# Antibody variants against a DUF3072 domain-containing protein

The target was a DUF3072 domain-containing protein from Rhodobacterales, possibly a single domain of it. Its modelled binding site was a largely helical surface mixing nonpolar and charged side chains.

Target sequence: MIEPTKSVLPETEARTPDDPDAPMNPKQAVLLRDLCDKTGAEFDASLTEAQADERIRALQDERDAR

Starting antibody Fv: VH: EVQLVQSGAEVKKPGESLKISCKGSGYTGTSFLDGWVRQMPGKGLEWMGLILPPEMLSEYSPSFQGQVTISADKSITTAYLQWSSLKASDTAMYYCARLRLGNGGYIESWGQGTLVTVSS VL: DIVMTQTPLSSPVTLGQPASISCRSSQSLLDKYGDTSMSWLQQRPGQPPRLLIYEISKRFSGVPDRFSGSGAGTDFTLKISRVEAEDVGVYYCMQASHSPVTFGGGTKVEIK

Backbone model:
Amino acid sequence: MIEPTKSVLPETEARTPDDPDAPMNPKQAVLLRDLCDKTGAEFDASLTEAQADERIRALQDERDAR
Amino acid sequence: EVQLVQSGAEVKKPGESLKISCKGSGYTGTSFLDGWVRQMPGKGLEWMGLILPPEMLSEYSPSFQGQVTISADKSITTAYLQWSSLKASDTAMYYCARLRLGNGGYIESWGQGTLVTVSS
Amino acid sequence: DIVMTQTPLSSPVTLGQPASISCRSSQSLLDKYGDTSMSWLQQRPGQPPRLLIYEISKRFSGVPDRFSGSGAGTDFTLKISRVEAEDVGVYYCMQASHSPVTFGGGTKVEIK
């Protein structure tokens, strides 16, 4: 069994649950950039993963509220 | 249409370093990620990781974290996969892949593959 | 990591007959952004993989309409309505809903 790169949580890989302040990941960055382009919002590359998730949901809601 | 052209086949010895490339063309926008896939002889597909070239953000499958380095040079639209010290078990076909987002993620384009053979 | 389990491992079919491939994920592929990133790939002998179906059921450009995908949640199916000689190869399901991307083990379609 391959262990994560650092301390492991029982149910997940080490990257996600161990680091709530981790920088926005590549999938989030691409998705957020697409949403920003479509809604006219400004893209912020400095968001954490948690902040990016919140921002993505907010922009999705804004897009869908039409 | 996006076309991905990979560097040629490699024959190496254990312990040698290697950097293979994947050059993209026909780009249309910024909603893509450059990924790498390993296929060992006679085996299935294994995801290695990806990079987002504008921000140089990378992400690795746990099995490959620390084993390879994924990098890019956006000025020439090229992604790289790199080993500091090859092992015989690295013998495989390596594909680059372009992930597109929009309606969920999917791989829209594949490179032709780079065969890496590591043997004494 | 999400496990993608394909059945069958091998599917010998008579030309012109249908083929059906099943893929089951270890957890739902509906992600927190509302997308289901489930794809079917074809790898012909000696060739790189190519995309057939994305987002469960959408055919990629240039893919013949004899290929169709269906499913939801954790259970997905690829169907080939009439197998042709050019359809020989290995088919993979793939998910990109959760990190890391994972593939099924593959299903070899061959003419008997």
């Amino acid at each position: 069994m391959i262990e994560p790169t650092k301390s492991v949580l029982p149910e997940t890989e080490a990257r996600t649950p161990d680091d709530p302040d981790a920088p926005m990941n590549p999938k989030q960055a691409v998705l957020l950039r697409d949403l920003c382009d479509k809604t006219g919002a400004e893209f912020d590359a400095s968001l954490t993963e948690a902040q990016a998730d919140e921002r993505i949901r907010a922009l999705q809601d804004e897009r869908d509220a039409r | 249409e996006v076309q991905l052209v990979q560097s040629g086949a490699e024959v190496k010895k254990p312990g040698e370093s290697l950097k293979i490339s994947c050059k993209g063309s026909g780009y249309t926008g910024t909603s893509f990620l450059d990924g790498w896939v390993r296929q060992m002889p006679g085996k299935g597909l294994e995801w290695m990781g990806l990079i987002l070239p504008p921000e140089m953000l990378s992400e690795y499958s746990p099995s490959f974290q620390g084993q390879v380095t994924i990098s890019a040079d956006k000025s020439i639209t090229t992604a790289y996969l790199q080993w500091s010290s090859l092992k015989a078990s690295d013998t495989a076909m390596y594909y680059c892949a372009r992930l597109r987002l929009g309606n969920g993620g999917y791989i829209e384009s594949w490179g032709q593959g780079t065969l890496v053979t590591v043997s004494s | 990591d999400i496990v993608m389990t394909q059945t069958p491992l091998s599917s010998p079919v008579t030309l012109g007959q249908p083929a059906s491939i099943s893929c089951r994920s270890s957890q739902s592929l509906l992600d927190k952004y509302g997308d289901t990133s489930m794809s079917w790939l074809q790898q012909r002998p000696g060739q790189p993989p190519r995309l057939l179906i994305y987002e469960i059921s959408k055919r990629f450009s240039g893919v013949p309409d004899r290929f169709s995908g269906s499913g939801a949640g954790t259970d997905f199916t690829l169907k080939i309505s009439r197998v042709e000689a050019e359809d020989v190869g290995v088919y993979y399901c793939m998910q990109a809903s959760h990190s890391p991307v994972t593939f099924g083990g593959g299903t070899k379609v061959e003419i008997k």

Residues were numbered sequentially along each chain. All structures and effects on binding were computed rather than measured, and are at best plausible estimates.

Initially, the heavy chain packed around target Pro26 and Val30, while the light chain formed salt bridges with target Lys27 and Asp53. Each trial made one mutation in the parent, the best design up to that point.

## 1. Heavy L57I

Heavy Leu57 in CDR-H2 rested against target Pro26. The L57I variant ranked about level with the parent and was not retained. Ile57 still met the proline, although the pose shifted and light Tyr33 stopped packing against target Asp53. Either branching pattern apparently served this nonpolar contact.

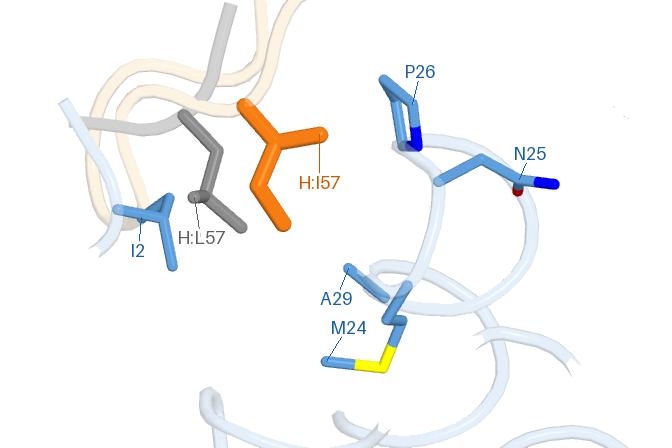
Heavy L57I, with the old side chain in gray, the new one in orange and target residues, including Asn25, Pro26 and Ala29, in blue. Here and below, any dashes link polar atoms that lie close in one sampled model; a bond that most other predictions lack is treated as absent in the text.

## 2. Heavy F32W

F32W enlarged heavy Phe32, a CDR-H1 residue that only grazed target Val30. Predicted affinity was essentially unchanged, and the parent was kept. Trp32 made no consistent target contact, so its larger ring probably buried nothing useful.

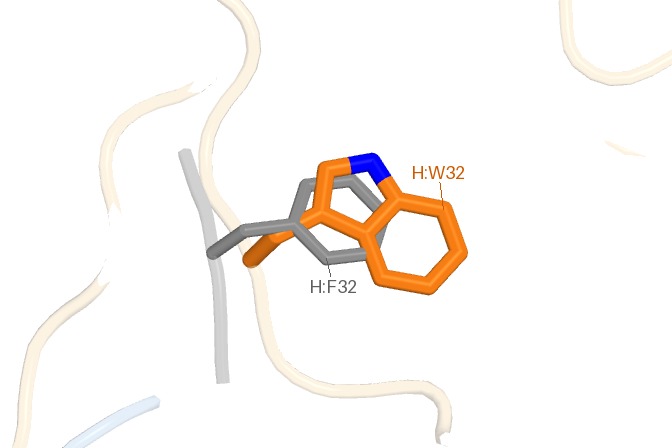
Heavy F32W, with no target residue near enough to be drawn.

## 3. Heavy S31A

Heavy Ser31 in CDR-H1 lay at the fringe of target Val30 and Asp34. Removing its hydroxyl with S31A was computed to be neutral, and serine stayed. Ala31 kept only a faint contact with Val30, suggesting that the hydroxyl had contributed little.

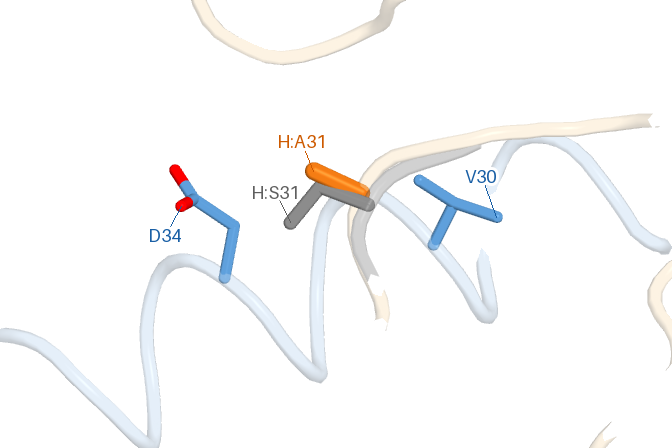
Heavy S31A beside target Val30 and Asp34.

## 4. Heavy F32Y

F32Y added a hydroxyl to heavy Phe32, which brushed target Val30. The ranking hardly moved, and the mutation was dropped. Tyr32 had no lasting target contact, and heavy Leu52 lost its packing against target Ala29. As with tryptophan, the ring seemed too peripheral to matter.

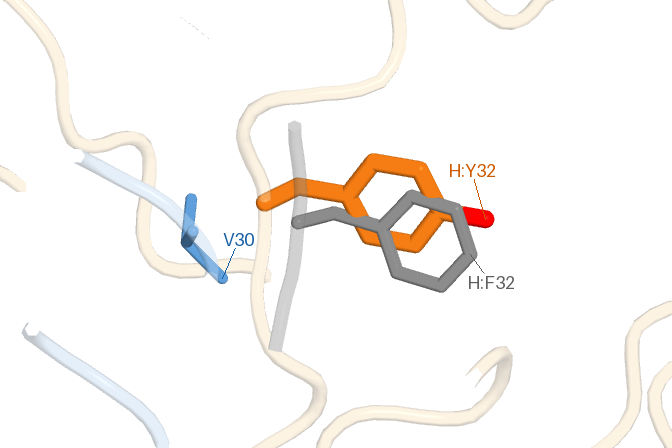
Heavy F32Y with target Val30.

## 5. Heavy T30W

Heavy Thr30 in CDR-H1, in marginal contact with target Val30 and Arg33, became tryptophan in T30W. The variant ranked about the same and did not replace the parent. Trp30 packed against Arg33. Aromatic rings often pair well with arginine, but this added contact brought no evident advantage.

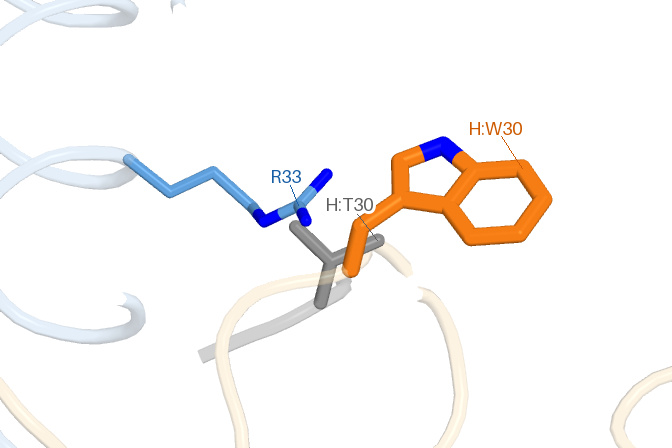
Heavy T30W next to target Arg33.

## 6. Light K58N

K58N removed the charge of light Lys58, a CDR-L2 residue without persistent target contact. Predicted affinity stayed much as before, so lysine remained. Asn58 was equally uninvolved, which probably explained the indifference.

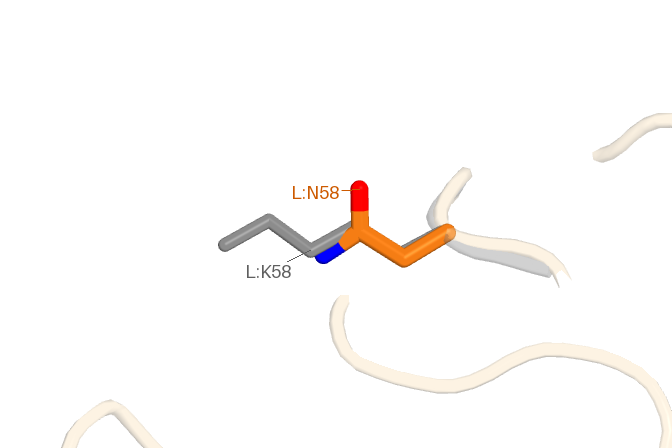
Light K58N, with the old binder laid onto the new pose and no target residue within drawing range.

## 7. Heavy S58M

Heavy Ser58 in CDR-H2 just reached target Pro26. Lengthening it through S58M was predicted neither to stabilize nor to destabilize the complex appreciably, and the parent stood. Met58 also merely skimmed the proline, so its extra nonpolar surface apparently went unused.

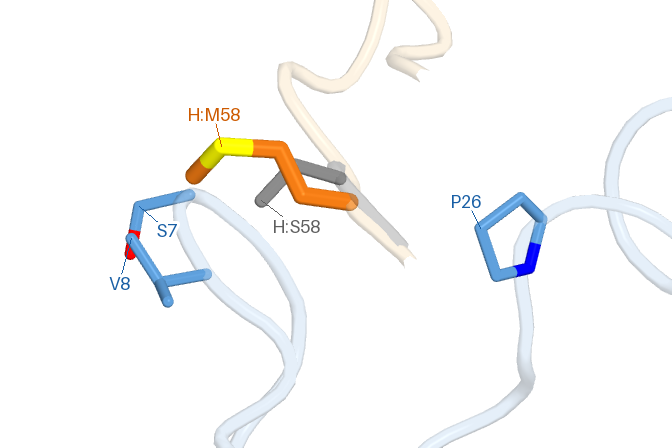
Heavy S58M with target Ser7, Val8 and Pro26.

## 8. Heavy L52M

L52M replaced heavy Leu52 in CDR-H2, which lay against target Pro26, Ala29 and Val30. The two designs ranked similarly, and leucine was kept. In a shifted pose, Met52 packed against Ala29, Val30 and Arg33 of the target. The flexible side chain appeared to trade one contact for another of similar value.

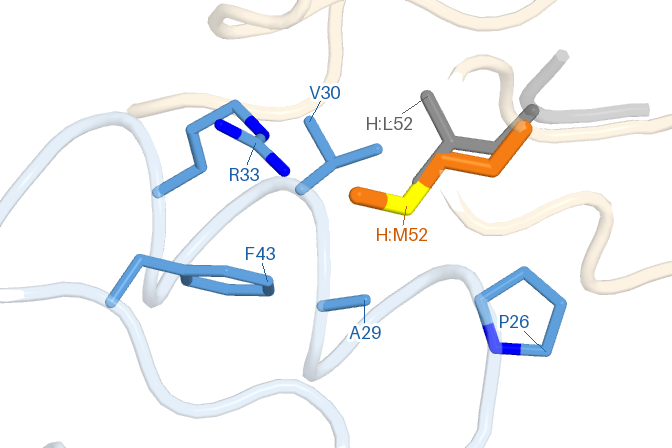
Heavy L52M among target Pro26, Ala29, Val30, Arg33 and Phe43.

## 9. Light Y33E

Light Tyr33 in CDR-L1 hydrogen-bonded to target Gln28 and Asp53 and packed against Leu31, Asp53 and Ile56. Its mutation to glutamate, Y33E, was computed to be unfavorable and was rejected. The variant could not be placed reliably, leaving its contacts unknown. Losing the ring and bringing a negative charge near target Asp53 were both plausible costs.

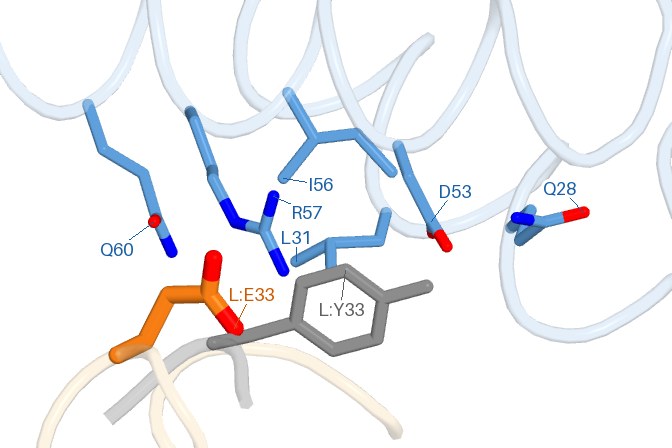
Light Y33E laid onto the parent's pose, with target Gln28, Leu31, Asp53, Ile56, Arg57 and Gln60.

## 10. Heavy L52Y

L52Y put an aromatic ring where heavy Leu52 met target Pro26, Ala29 and Val30. Predicted affinity increased, and this variant became the parent. Tyr52 touched the same residues, so the contacts alone did not explain the gain. A broad, rigid ring may have covered this nonpolar patch more closely than leucine or methionine.

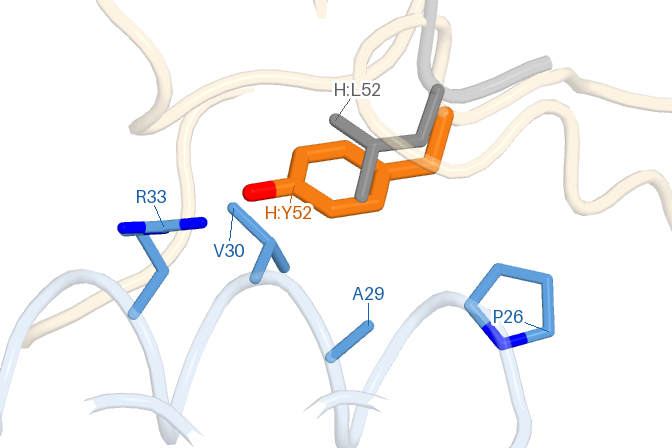
Heavy L52Y with target Pro26, Ala29, Val30 and Arg33.

## 11. Heavy Y52R

The newly installed heavy Tyr52, seated on target Pro26, Ala29 and Val30, was exchanged for arginine in Y52R. This variant ranked far worse, and tyrosine was retained. No dependable pose emerged. A charge over nonpolar surface, close to the positive target Arg33, probably suited the site much less than any of the uncharged residues tried here.

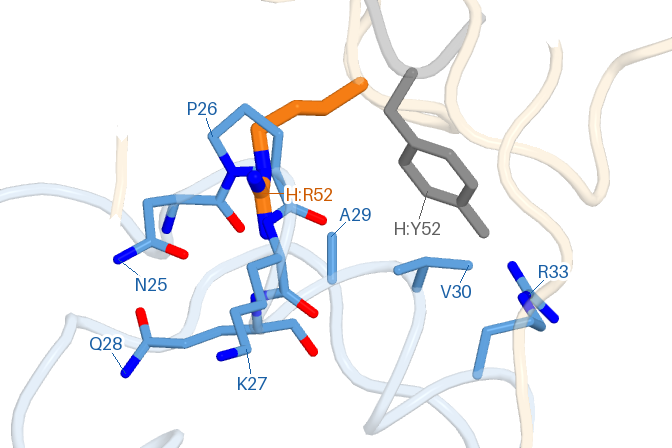
Heavy Y52R laid onto the parent's pose, near target Pro26, Ala29, Val30 and Arg33.

## 12. Light Y33R

In this parent, light Tyr33 packed against target Leu31, Asp53 and Ile56, with a hydrogen bond to Asp53 and a backbone hydrogen bond to Gln60. With Y33R, predicted affinity decreased, so the mutation was discarded. Arg33 of the light chain formed a salt bridge with target Asp53 and still met Leu31, but lost Ile56 and Gln60. Since both charges fared worse than tyrosine, its combination of ring packing and hydrogen bonding probably mattered more than charge pairing.

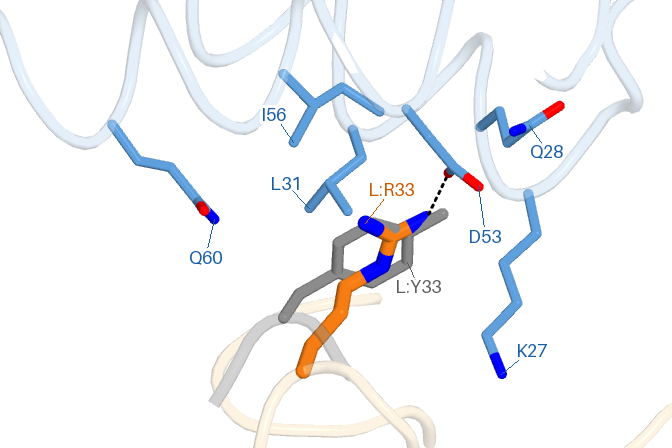
Light Y33R with target Lys27, Gln28, Leu31, Asp53, Ile56 and Gln60.

## 13. Heavy L101Y

Heavy Leu101 in CDR-H3 contacted target Lys27 and Val30. L101Y was predicted to stabilize the complex and was carried forward. Tyr101 kept those contacts and also reached target Leu31. The pose shifted, bringing heavy Ser31 against target Asp34 and heavy Glu55 against target Ala45. The benefit may have come from the larger ring, the altered seating of the antibody, or both.

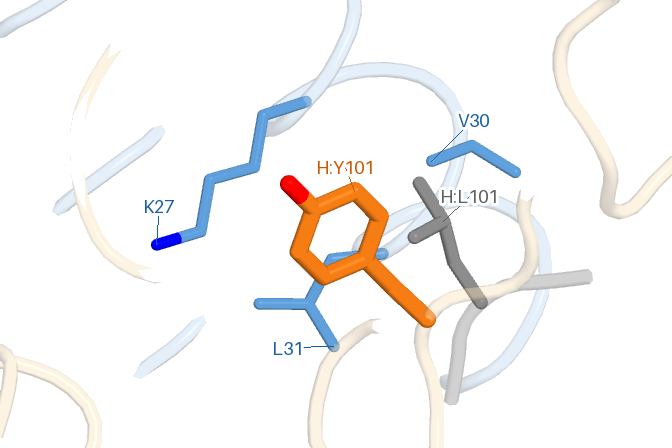
Heavy L101Y beside target Lys27, Val30 and Leu31.

## 14. Heavy Y101F

Y101F removed the hydroxyl from heavy Tyr101, which spanned target Lys27, Val30 and Leu31. The computed effect was negligible, and tyrosine stayed. Phe101 held Lys27 and Val30 but not Leu31. This suggested that the advantage over leucine came from the ring, with little owed to the hydroxyl or the Leu31 contact.

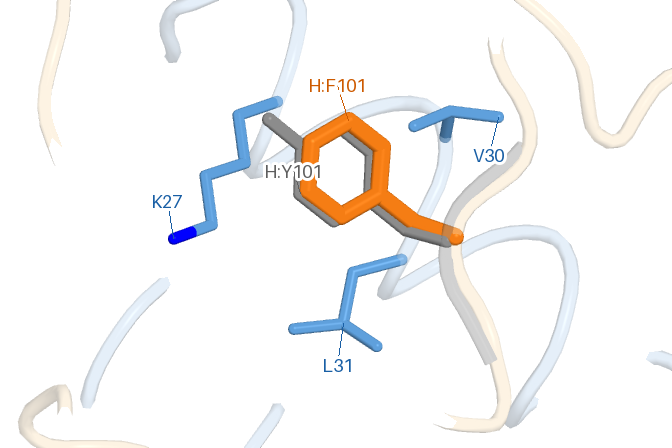
Heavy Y101F with target Lys27, Val30 and Leu31.

## 15. Light D35M

Light Asp35 in CDR-L1 had no sustained contact with the target. Its replacement by methionine, D35M, was computed to be favorable and was adopted. Met35 packed against target Leu31, and elsewhere heavy Asn103 gained a hydrogen bond to target Arg63. A longer, nonpolar side chain probably suited the leucine better than a carboxylate did, although the new hydrogen bond may also have contributed.

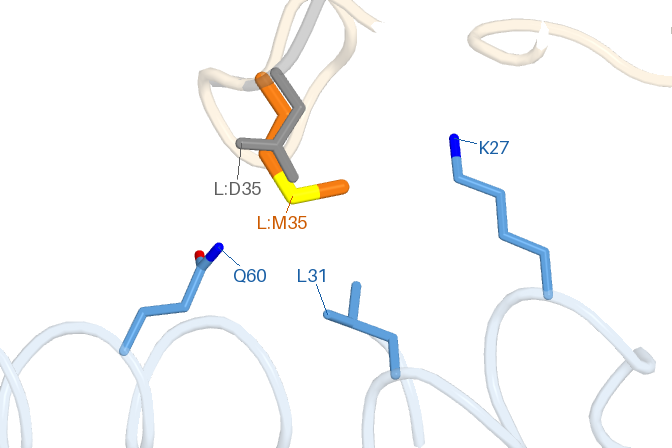
Light D35M with target Lys27, Leu31 and Gln60.

## The best design and the target's preferences

The best design combined heavy L52Y, heavy L101Y and light D35M. It ranked far better than the starting antibody, and its interface was predicted with moderate confidence.

Final sequence: VH: EVQLVQSGAEVKKPGESLKISCKGSGYTGTSFLDGWVRQMPGKGLEWMGLIYPPEMLSEYSPSFQGQVTISADKSITTAYLQWSSLKASDTAMYYCARLRYGNGGYIESWGQGTLVTVSS VL: DIVMTQTPLSSPVTLGQPASISCRSSQSLLDKYGMTSMSWLQQRPGQPPRLLIYEISKRFSGVPDRFSGSGAGTDFTLKISRVEAEDVGVYYCMQASHSPVTFGGGTKVEIK

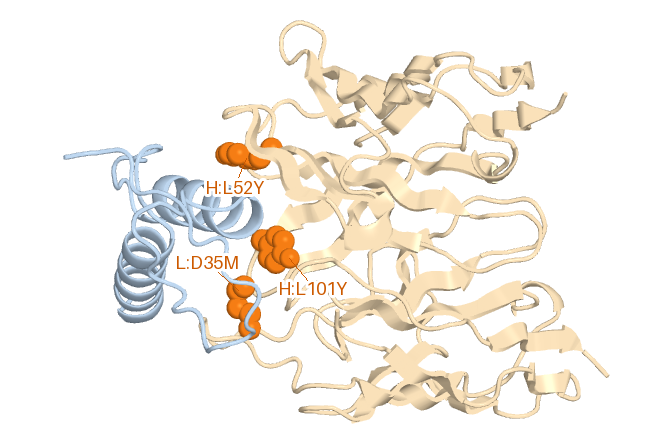
The whole final complex, with the target in pale blue, the binder in pale orange and the side chains changed by heavy L52Y, heavy L101Y and light D35M as orange spheres.

The predictions favored aromatic and other nonpolar side chains over the target helix from Pro26 to Leu31. Heavy position 52 did best as tyrosine, which in the final model covered target Ala29 and Val30 and hydrogen-bonded to Arg33. Heavy position 101 favored a ring, either tyrosine or phenylalanine, against target Lys27 and Val30. Light position 35 preferred methionine to aspartate beside target Leu31, and light Tyr33 joined packing on target Leu31 and Ile56 with hydrogen bonds to Gln28, Asp53 and Gln60. Heavy Leu33, Leu50 and Leu57 surrounded target Pro26, with isoleucine tolerated at position 57.

Salt bridges accompanied this packing, linking heavy Glu55 to target Arg33, light Asp31 to target Lys27, and light Lys32 to target Asp53, although no trial tested them. The mutations tried at heavy positions 30, 31, 32 and 58 and light position 58 made little difference. What the predictions disfavored was a charged replacement for an interface tyrosine: arginine at heavy 52, and glutamate or arginine at light 33, even where a salt bridge formed.